A binder at this site on a RidA family protein from the DPANN group faces a chemically mixed surface. Aromatic rings, prolines and a methionine lie among charged and polar side chains, so covering the nonpolar parts risks taking water away from groups that need hydrogen-bond partners.

Target sequence: MVKKIIKFDGPFPLAKAIIHNDKYTMEISGQIGVNQNTNELEIGIEKQTQRVMEIIKEILENENWSMSDIVKTRIYLKDMKDYSNMNEVYSKYFSENYPTRFALAVKELPRDALVEIDCTATRNEIN

Starting nanobody sequence: QVQLVESGGGLVQAGGSLRLSCAASGFTEKILYMHWYRQAPGKEREWVAAISVPTKGLHYADSVKGRFTISRDNAKNTVYLQMNSLKPEDTAVYYCNVFVVRGKTKLLDYWGQGTQVTVSS

Modelled complex:
Amino acid sequence: MVKKIIKFDGPFPLAKAIIHNDKYTMEISGQIGVNQNTNELEIGIEKQTQRVMEIIKEILENENWSMSDIVKTRIYLKDMKDYSNMNEVYSKYFSENYPTRFALAVKELPRDALVEIDCTATRNEIN
Amino acid sequence: QVQLVESGGGLVQAGGSLRLSCAASGFTEKILYMHWYRQAPGKEREWVAAISVPTKGLHYADSVKGRFTISRDNAKNTVYLQMNSLKPEDTAVYYCNVFVVRGKTKLLDYWGQGTQVTVSS
């Protein structure tokens, strides 16, 4: 079964909608940008976003899935001033098509993180 | 008071070039993006190009890639659209749009009045 991606005609890295009927769903818990070696947050929105996306990618790849299987992301920002910097890093993790998404500003995130992202992915096969 | 003033439109022969400008003033909010949009008669407004102000990232609609270049003069808070290899289908009113954050939570935008670009065959 092929996902049908309805593209967004605009500057932001998101799809307008995705229609899918894939057999398996992976729900990935919210991730914050913690360095696994130091157990500390990365410094700044760019490095925190990069670390979050690498963790999500790692979770997917450990199950033989890929970033292209993501159909929805949910982005939580401490401050919307970081929206464009977050987008520039986030967009590099997708090639041709973006998942659907939203972005919200929140009062607080765990450990005073600047960004947290969760996502849903779908696929027809498990390995 | 927020003002966006577009200029540089006009009539040009197909294959020609024009340079649009948008002077932005009066902003108290933090500017995140500056955009160009366009609207042809009887059609919906469509996005053309964007520049991210904090990152200087450049983005283009597929229909204009390789022909149009967006740029910004930080000192004057002015955004430009250099339009080369113009086609009749580029005929439209071109609008400047500035995307800002107010406080920590509110994303909103402002629109200019537009400048007409007409490309003759």

All structures described here, and all gains, losses and ties in binding, are computed rather than measured. Residues are numbered sequentially along each chain, not by an antibody scheme. Every mutation is in the binder, and each mutant derives from the best design so far, called the parent.

## Mutant 1: G57Y and V101D

For G57Y with V101D, the prediction is that binding deteriorates sharply. In the parent, G57 in CDR2 grazes target E88, and V101 in CDR3 rests against target M80 and K81. The mutant cannot be placed reliably. Tyrosine may crowd the interface, or aspartate may be repelled by nearby target D79, but neither effect is isolated.

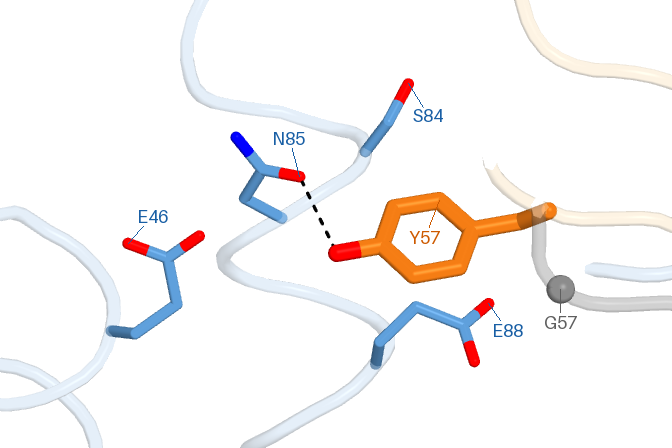
G57Y is shown with the old residue in gray, the new side chain in orange and target E46, S84, N85 and E88 in blue. The close-ups each come from a single predicted structure, whose polar contacts are dashed; some don't hold up in repeat predictions, and the text doesn't count them.

## Mutant 2: K30W and V101Q

Against the target, the K30W/V101Q mutant is predicted to perform far worse than the parent. Q101 keeps the contacts with target M80 and K81 and adds a hydrogen bond to D79. In CDR1, however, W30 loses the lysine's contact with target K81, and binder L32 leaves target Y83. The loosening of CDR1 may outweigh the new bond.

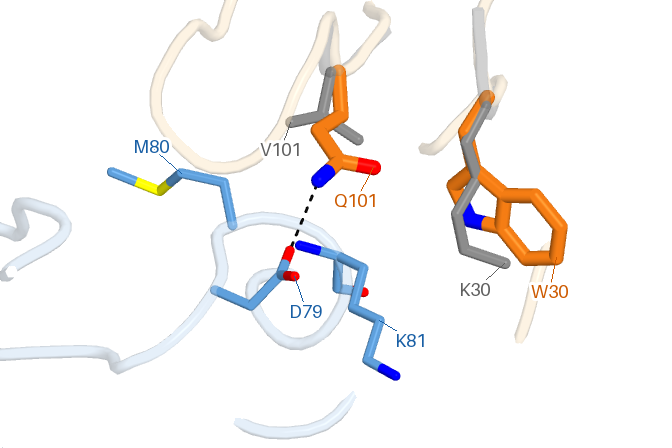
K30W and V101Q are shown with target D79, M80 and K81.

## Mutant 3: Y33I and H59N

The binder is changed by Y33I and H59N, and a severe impairment of predicted binding follows. The parent's Y33 lies against target F12, Y83 and S84 and hydrogen-bonds to N87, while its H59 bonds to target E88. No dependable binding geometry emerges for the mutant. Losing the tyrosine's ring and hydroxyl is a plausible cause, although H59N may contribute.

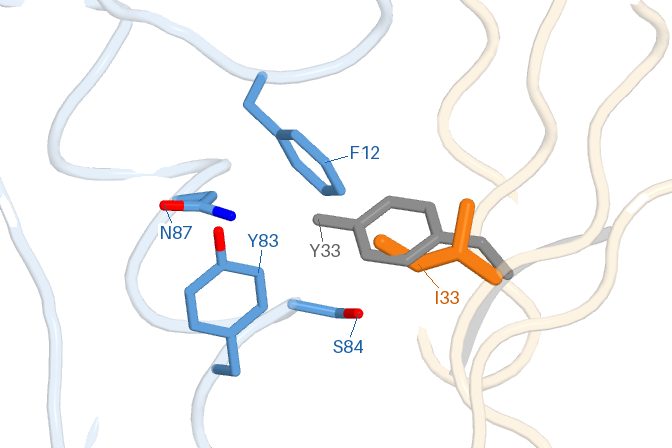
Y33I is shown with target F12, Y83, S84 and N87.

## Mutant 4: H59R

After H59R, predicted binding of the target improves. This CDR2 position exchanges a hydrogen bond to target E88 for one to the backbone of target P11. Arginine's longer reach probably lets it secure the proline-containing loop, whose backbone carbonyl can accept a hydrogen bond. H59R is carried forward.

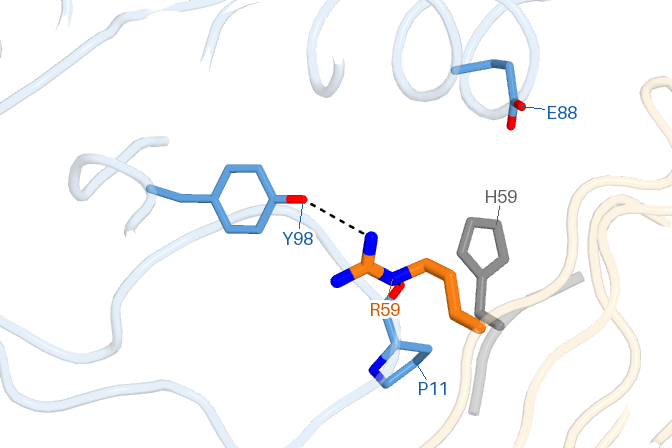
H59R is shown with target P11, E88 and Y98.

## Mutant 5: Y33W and T55L

Relative to the new parent, Y33W with T55L greatly weakens the modelled association. Tryptophan is aromatic but bulkier than Y33, and may not reproduce its bond to target N87. Leucine puts a larger, nonpolar group where T55 meets the polar target residues N85 and E88. Either could be responsible, and the mutant's placement is too uncertain to tell.

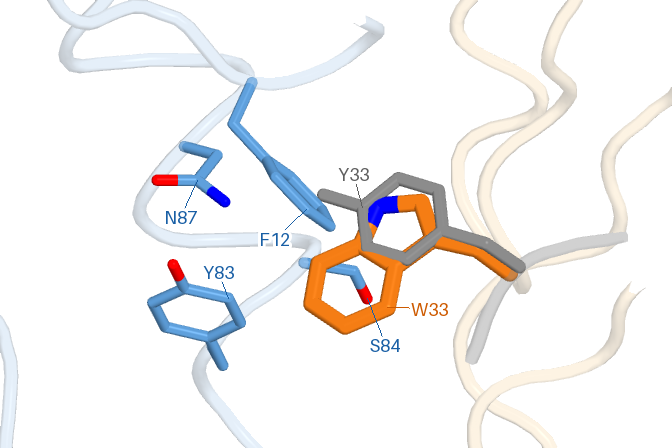
Y33W is shown with target F12, Y83, S84 and N87.

## Mutant 6: G57S and F99K

The computed result for G57S with F99K is that binding deteriorates greatly. The parent's G57 only brushes target E88, whereas its F99, in CDR3, sits against the rings of target F12 and Y83. The mutant yields no trustworthy complex. Burying a charge among those rings would probably be costly, though a need for glycine at binder position 57 cannot be excluded.

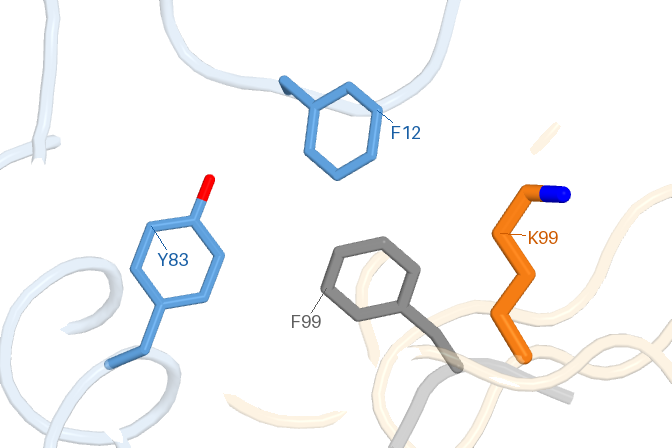
F99K is shown with target F12 and Y83.

## Mutant 7: S52N and V101A

The S52N/V101A mutant is predicted to perform better against the target than the parent. Where S52 in CDR2 scarcely reaches target S84, N52 lies against it and hydrogen-bonds to its backbone, its side chain and target E88. Binder T55 also gains a bond to E88. A101 keeps target M80 but gives up K81. The polar network is a likely source of the gain, although the mutations are not tested separately. Both are carried forward.

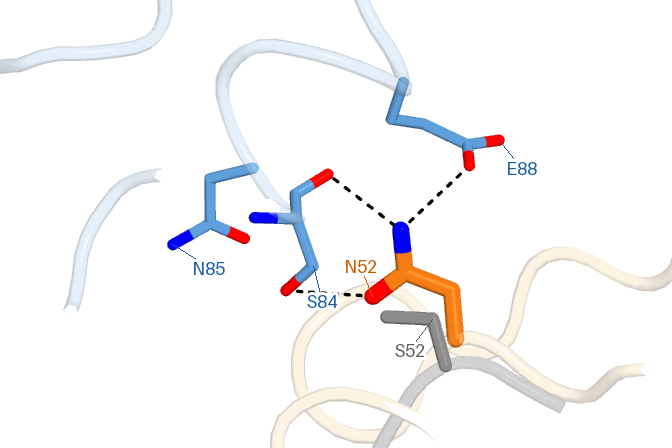
S52N is shown with target S84, N85 and E88.

## Mutant 8: N52W and A101V

The binder receives N52W and the reversion A101V, and predicted binding is heavily impaired. W52 contacts target P13, N87 and E88 but makes none of the asparagine's hydrogen bonds. Binder T55 loses its bond to target E88, and binder L32 leaves target K81 and Y83. V101 regains target K81 and binder R59 forms a salt bridge with target E88, but such gains apparently cannot offset the disruption.

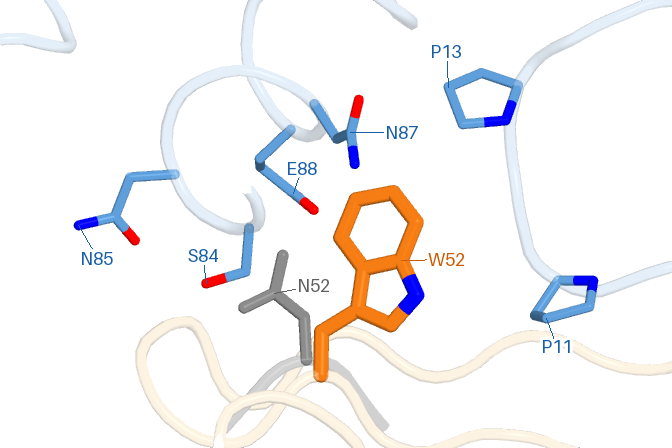
N52W is shown with target P13, S84, N87, E88 and their neighbours.

## Mutant 9: L107T

Predicted binding after L107T remains comparable. L107 in CDR3 touches target M80 and Y83, while the smaller threonine reaches only M80. The contact with Y83 therefore seems dispensable at this position. The parent is retained.

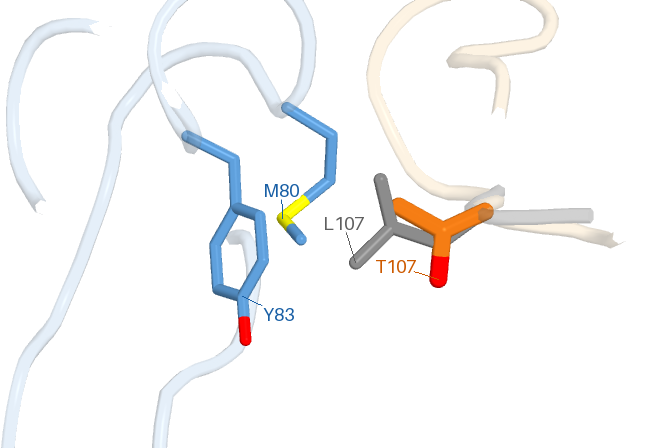
L107T is shown with target M80 and Y83.

## Mutant 10: T55S and K104L

Relative to the parent, T55S with K104L weakens the computed association. S55 still bonds to target E88 but, lacking threonine's methyl group, no longer touches N85. L104 preserves the lysine's contact with target D79 and its main-chain hydrogen bond with M80. The cost may come from the lost packing or from removing a positive charge beside the acidic D79.

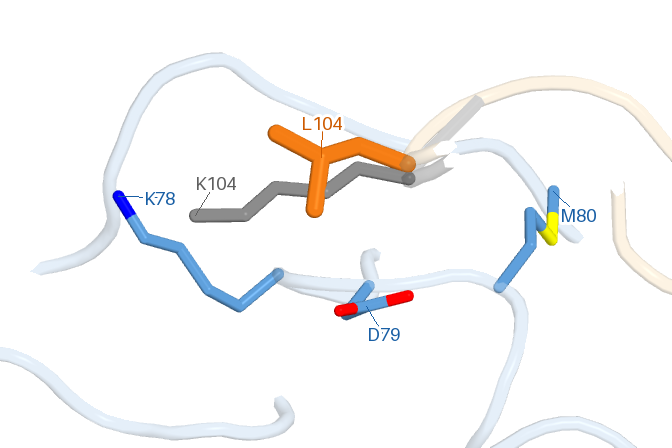
K104L is shown with target K78, D79 and M80.

## Mutant 11: L32H and A50V

For L32H with A50V, the prediction is a steep decline in binding. H32 keeps the leucine's contact with target K81 but trades Y83 for packing and a hydrogen bond at S84. V50 meets target P11 more fully than alanine does. Meanwhile, binder K30 loses target K81 and binder N52 loses its bond to the target S84 side chain, suggesting that the new contacts displace more useful ones.

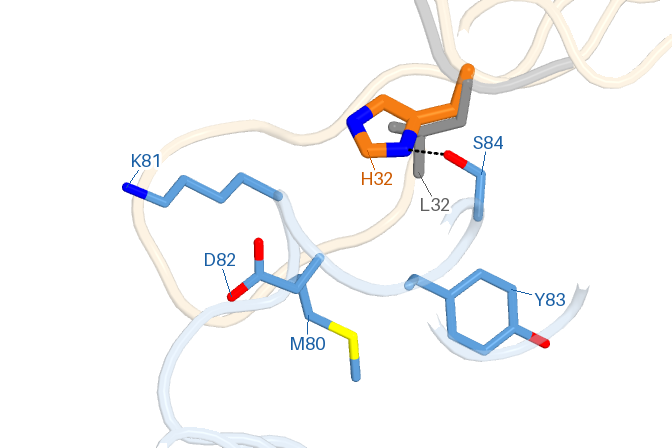
L32H is shown with target M80 through S84.

## Mutant 12: K104R

Against the target, the K104R mutant is expected to perform on par with the parent. Arginine retains the contact with target D79 and the main-chain bond with M80, and adds hydrogen bonds to the backbones of target K78 and V106. Binder A101 also picks up target K81. These additions bring no clear benefit, perhaps because the new bonds merely replace bonds to water. K104 stays.

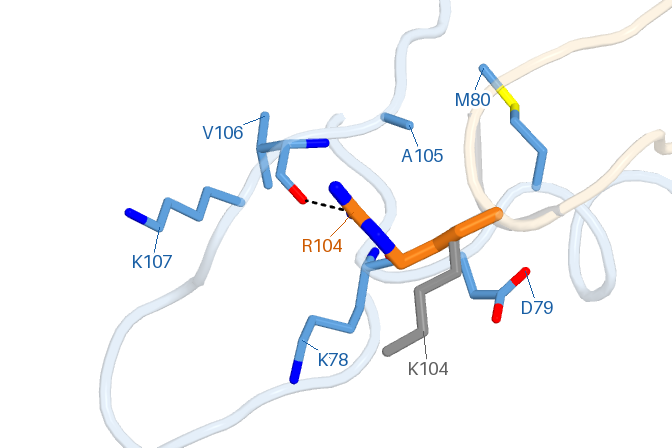
K104R is shown with target K78 through M80 and A105 through K107.

## Mutant 13: L32V and Y33L

The binder is changed by L32V and Y33L, and a large impairment of modelled binding follows. V32 loses target Y83 and only skims K81 and S84. L33 still touches target F12, Y83 and S84 but lacks the bond to N87. Despite new contacts elsewhere, binder K30, N52 and F99 lose their links to target K81, E88 and Y83, respectively. Shrinking these CDR1 residues appears to unsettle the other loops too.

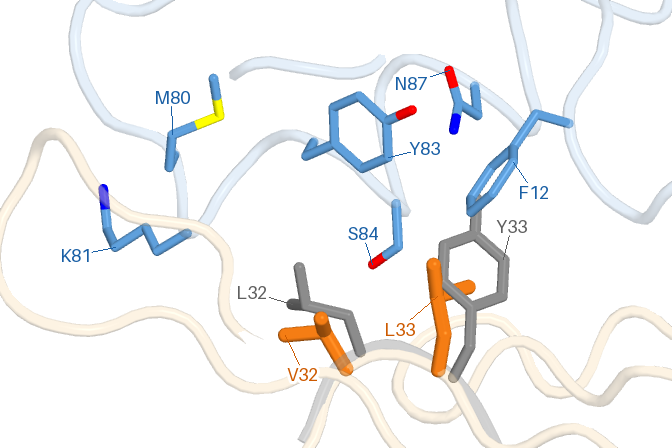
L32V and Y33L are shown with target F12, M80, K81, Y83, S84 and N87.

## Mutant 14: N52I

After N52I, predicted binding deteriorates. Isoleucine is similar in size to asparagine, but its side chain cannot form the hydrogen bonds to target S84 and E88, and it hardly contacts either residue. This single mutation supports the inference that the amide's polar interactions matter here.

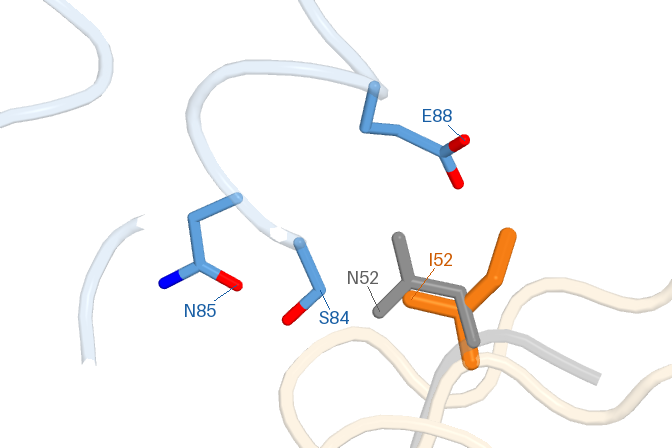
N52I is shown with target S84, N85 and E88.

## Mutant 15: T105S

Relative to the parent, T105S leaves the modelled association essentially unaltered. Binder T105 in CDR3 rests on target A105, whereas serine makes only glancing contact with target A105 and M80. The threonine's methyl group seems to contribute little. The mutation is not carried forward.

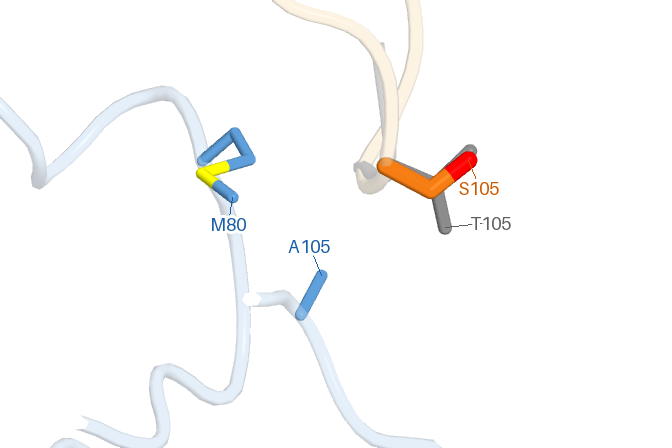
T105S is shown with target M80 and A105.

## Mutant 16: L32I

The computed result for L32I is that binding deteriorates. Isoleucine keeps target Y83 but shifts from K81 to S84. Binder A101 moves from target M80 to K81, while binder K30 and F99 lose target K81 and Y83, respectively. Because leucine and isoleucine are isomers, shape is the likely cause: branching nearer the backbone may disturb the surrounding fit.

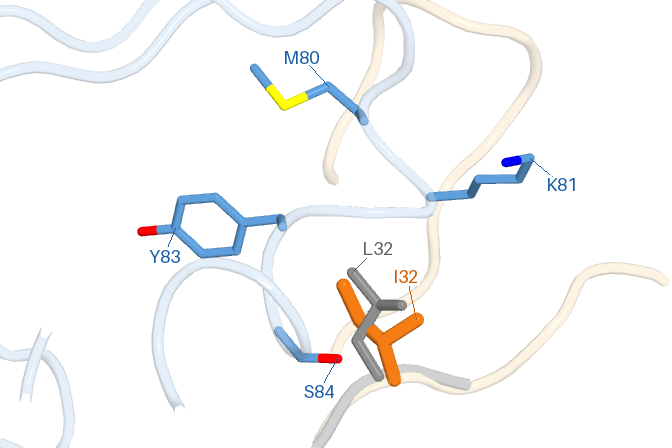
L32I is shown with target M80, K81, Y83 and S84.

## Mutant 17: L32K and F99V

The L32K/F99V mutant is predicted to perform far worse than the parent. It has no reliable bound arrangement, so only the parent's contacts offer clues. Lysine brings a positive charge to where L32 meets target K81 and Y83, and valine removes the ring that lies against target F12 and Y83. Either could undermine the nonpolar packing.

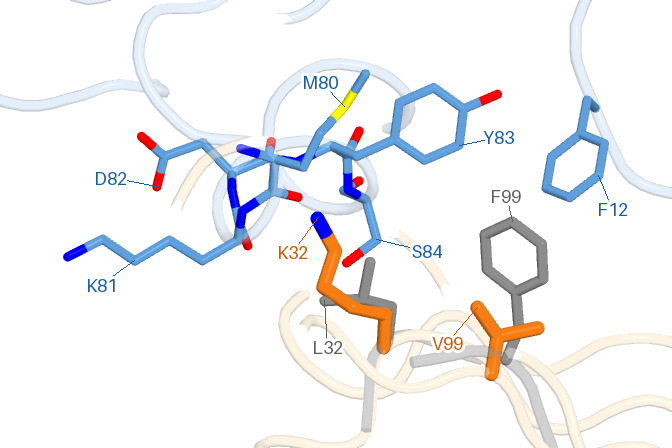
L32K and F99V are laid onto the parent's pose, with target F12 and M80 through S84.

## Mutant 18: Y33Q and N52H

The binder receives Y33Q and N52H, and the expected consequence for binding is severe impairment. Q33 touches and hydrogen-bonds to target S84 but abandons F12, Y83 and N87. H52 keeps the bond to the target S84 backbone and adds one to N85, losing those to the S84 and E88 side chains. Binder K30 and L32 also lose their packing. The new polar contacts seem a poor substitute for the parent's fit.

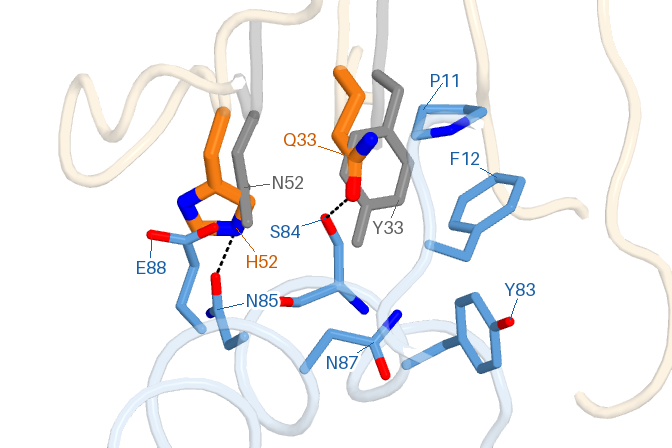
Y33Q and N52H are shown with target residues including F12, Y83, S84, N85, N87 and E88.

## What the predictions favor

The best design is mutant 7, which carries S52N, H59R and V101A. It is predicted to bind far better than the starting nanobody, and its interface is modelled with confidence.

Final sequence: QVQLVESGGGLVQAGGSLRLSCAASGFTEKILYMHWYRQAPGKEREWVAAINVPTKGLRYADSVKGRFTISRDNAKNTVYLQMNSLKPEDTAVYYCNVFVARGKTKLLDYWGQGTQVTVSS

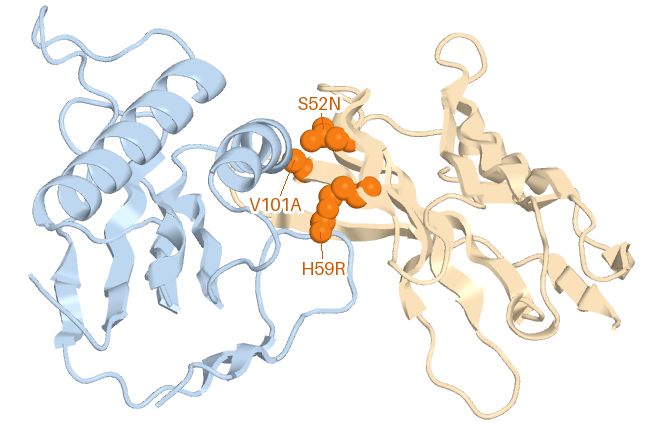
The whole final complex is shown with the target in pale blue, the binder in pale orange and the side chains that differ from the start as orange spheres.

The predictions favor closely fitted nonpolar contact around target F12 and Y83, supplied by binder L32, Y33 and F99. Leucine is preferred at position 32 even over its isomer, and tyrosine at 33 combines ring packing with a hydrogen bond to target N87. Every mutant lacking Y33 or F99 fares far worse, although each also carries a second mutation.

Beside this patch, the predictions favor hydrogen-bonding side chains in CDR2: asparagine at 52 for target S84 and E88, arginine at 59 for the backbone of target P11, and possibly threonine at 55. In CDR3, a small alanine at 101 suffices against target M80, and either lysine or arginine suits position 104 beside target D79. Binder positions 105 and 107 tolerate smaller side chains.

The changes to avoid are reshaping the aromatic and leucine contacts, placing charges among them, and putting nonpolar or bulky groups at binder position 52. Extra contacts alone do not ensure better predicted binding, particularly when they come at the expense of CDR1 packing or the CDR2 hydrogen bonds.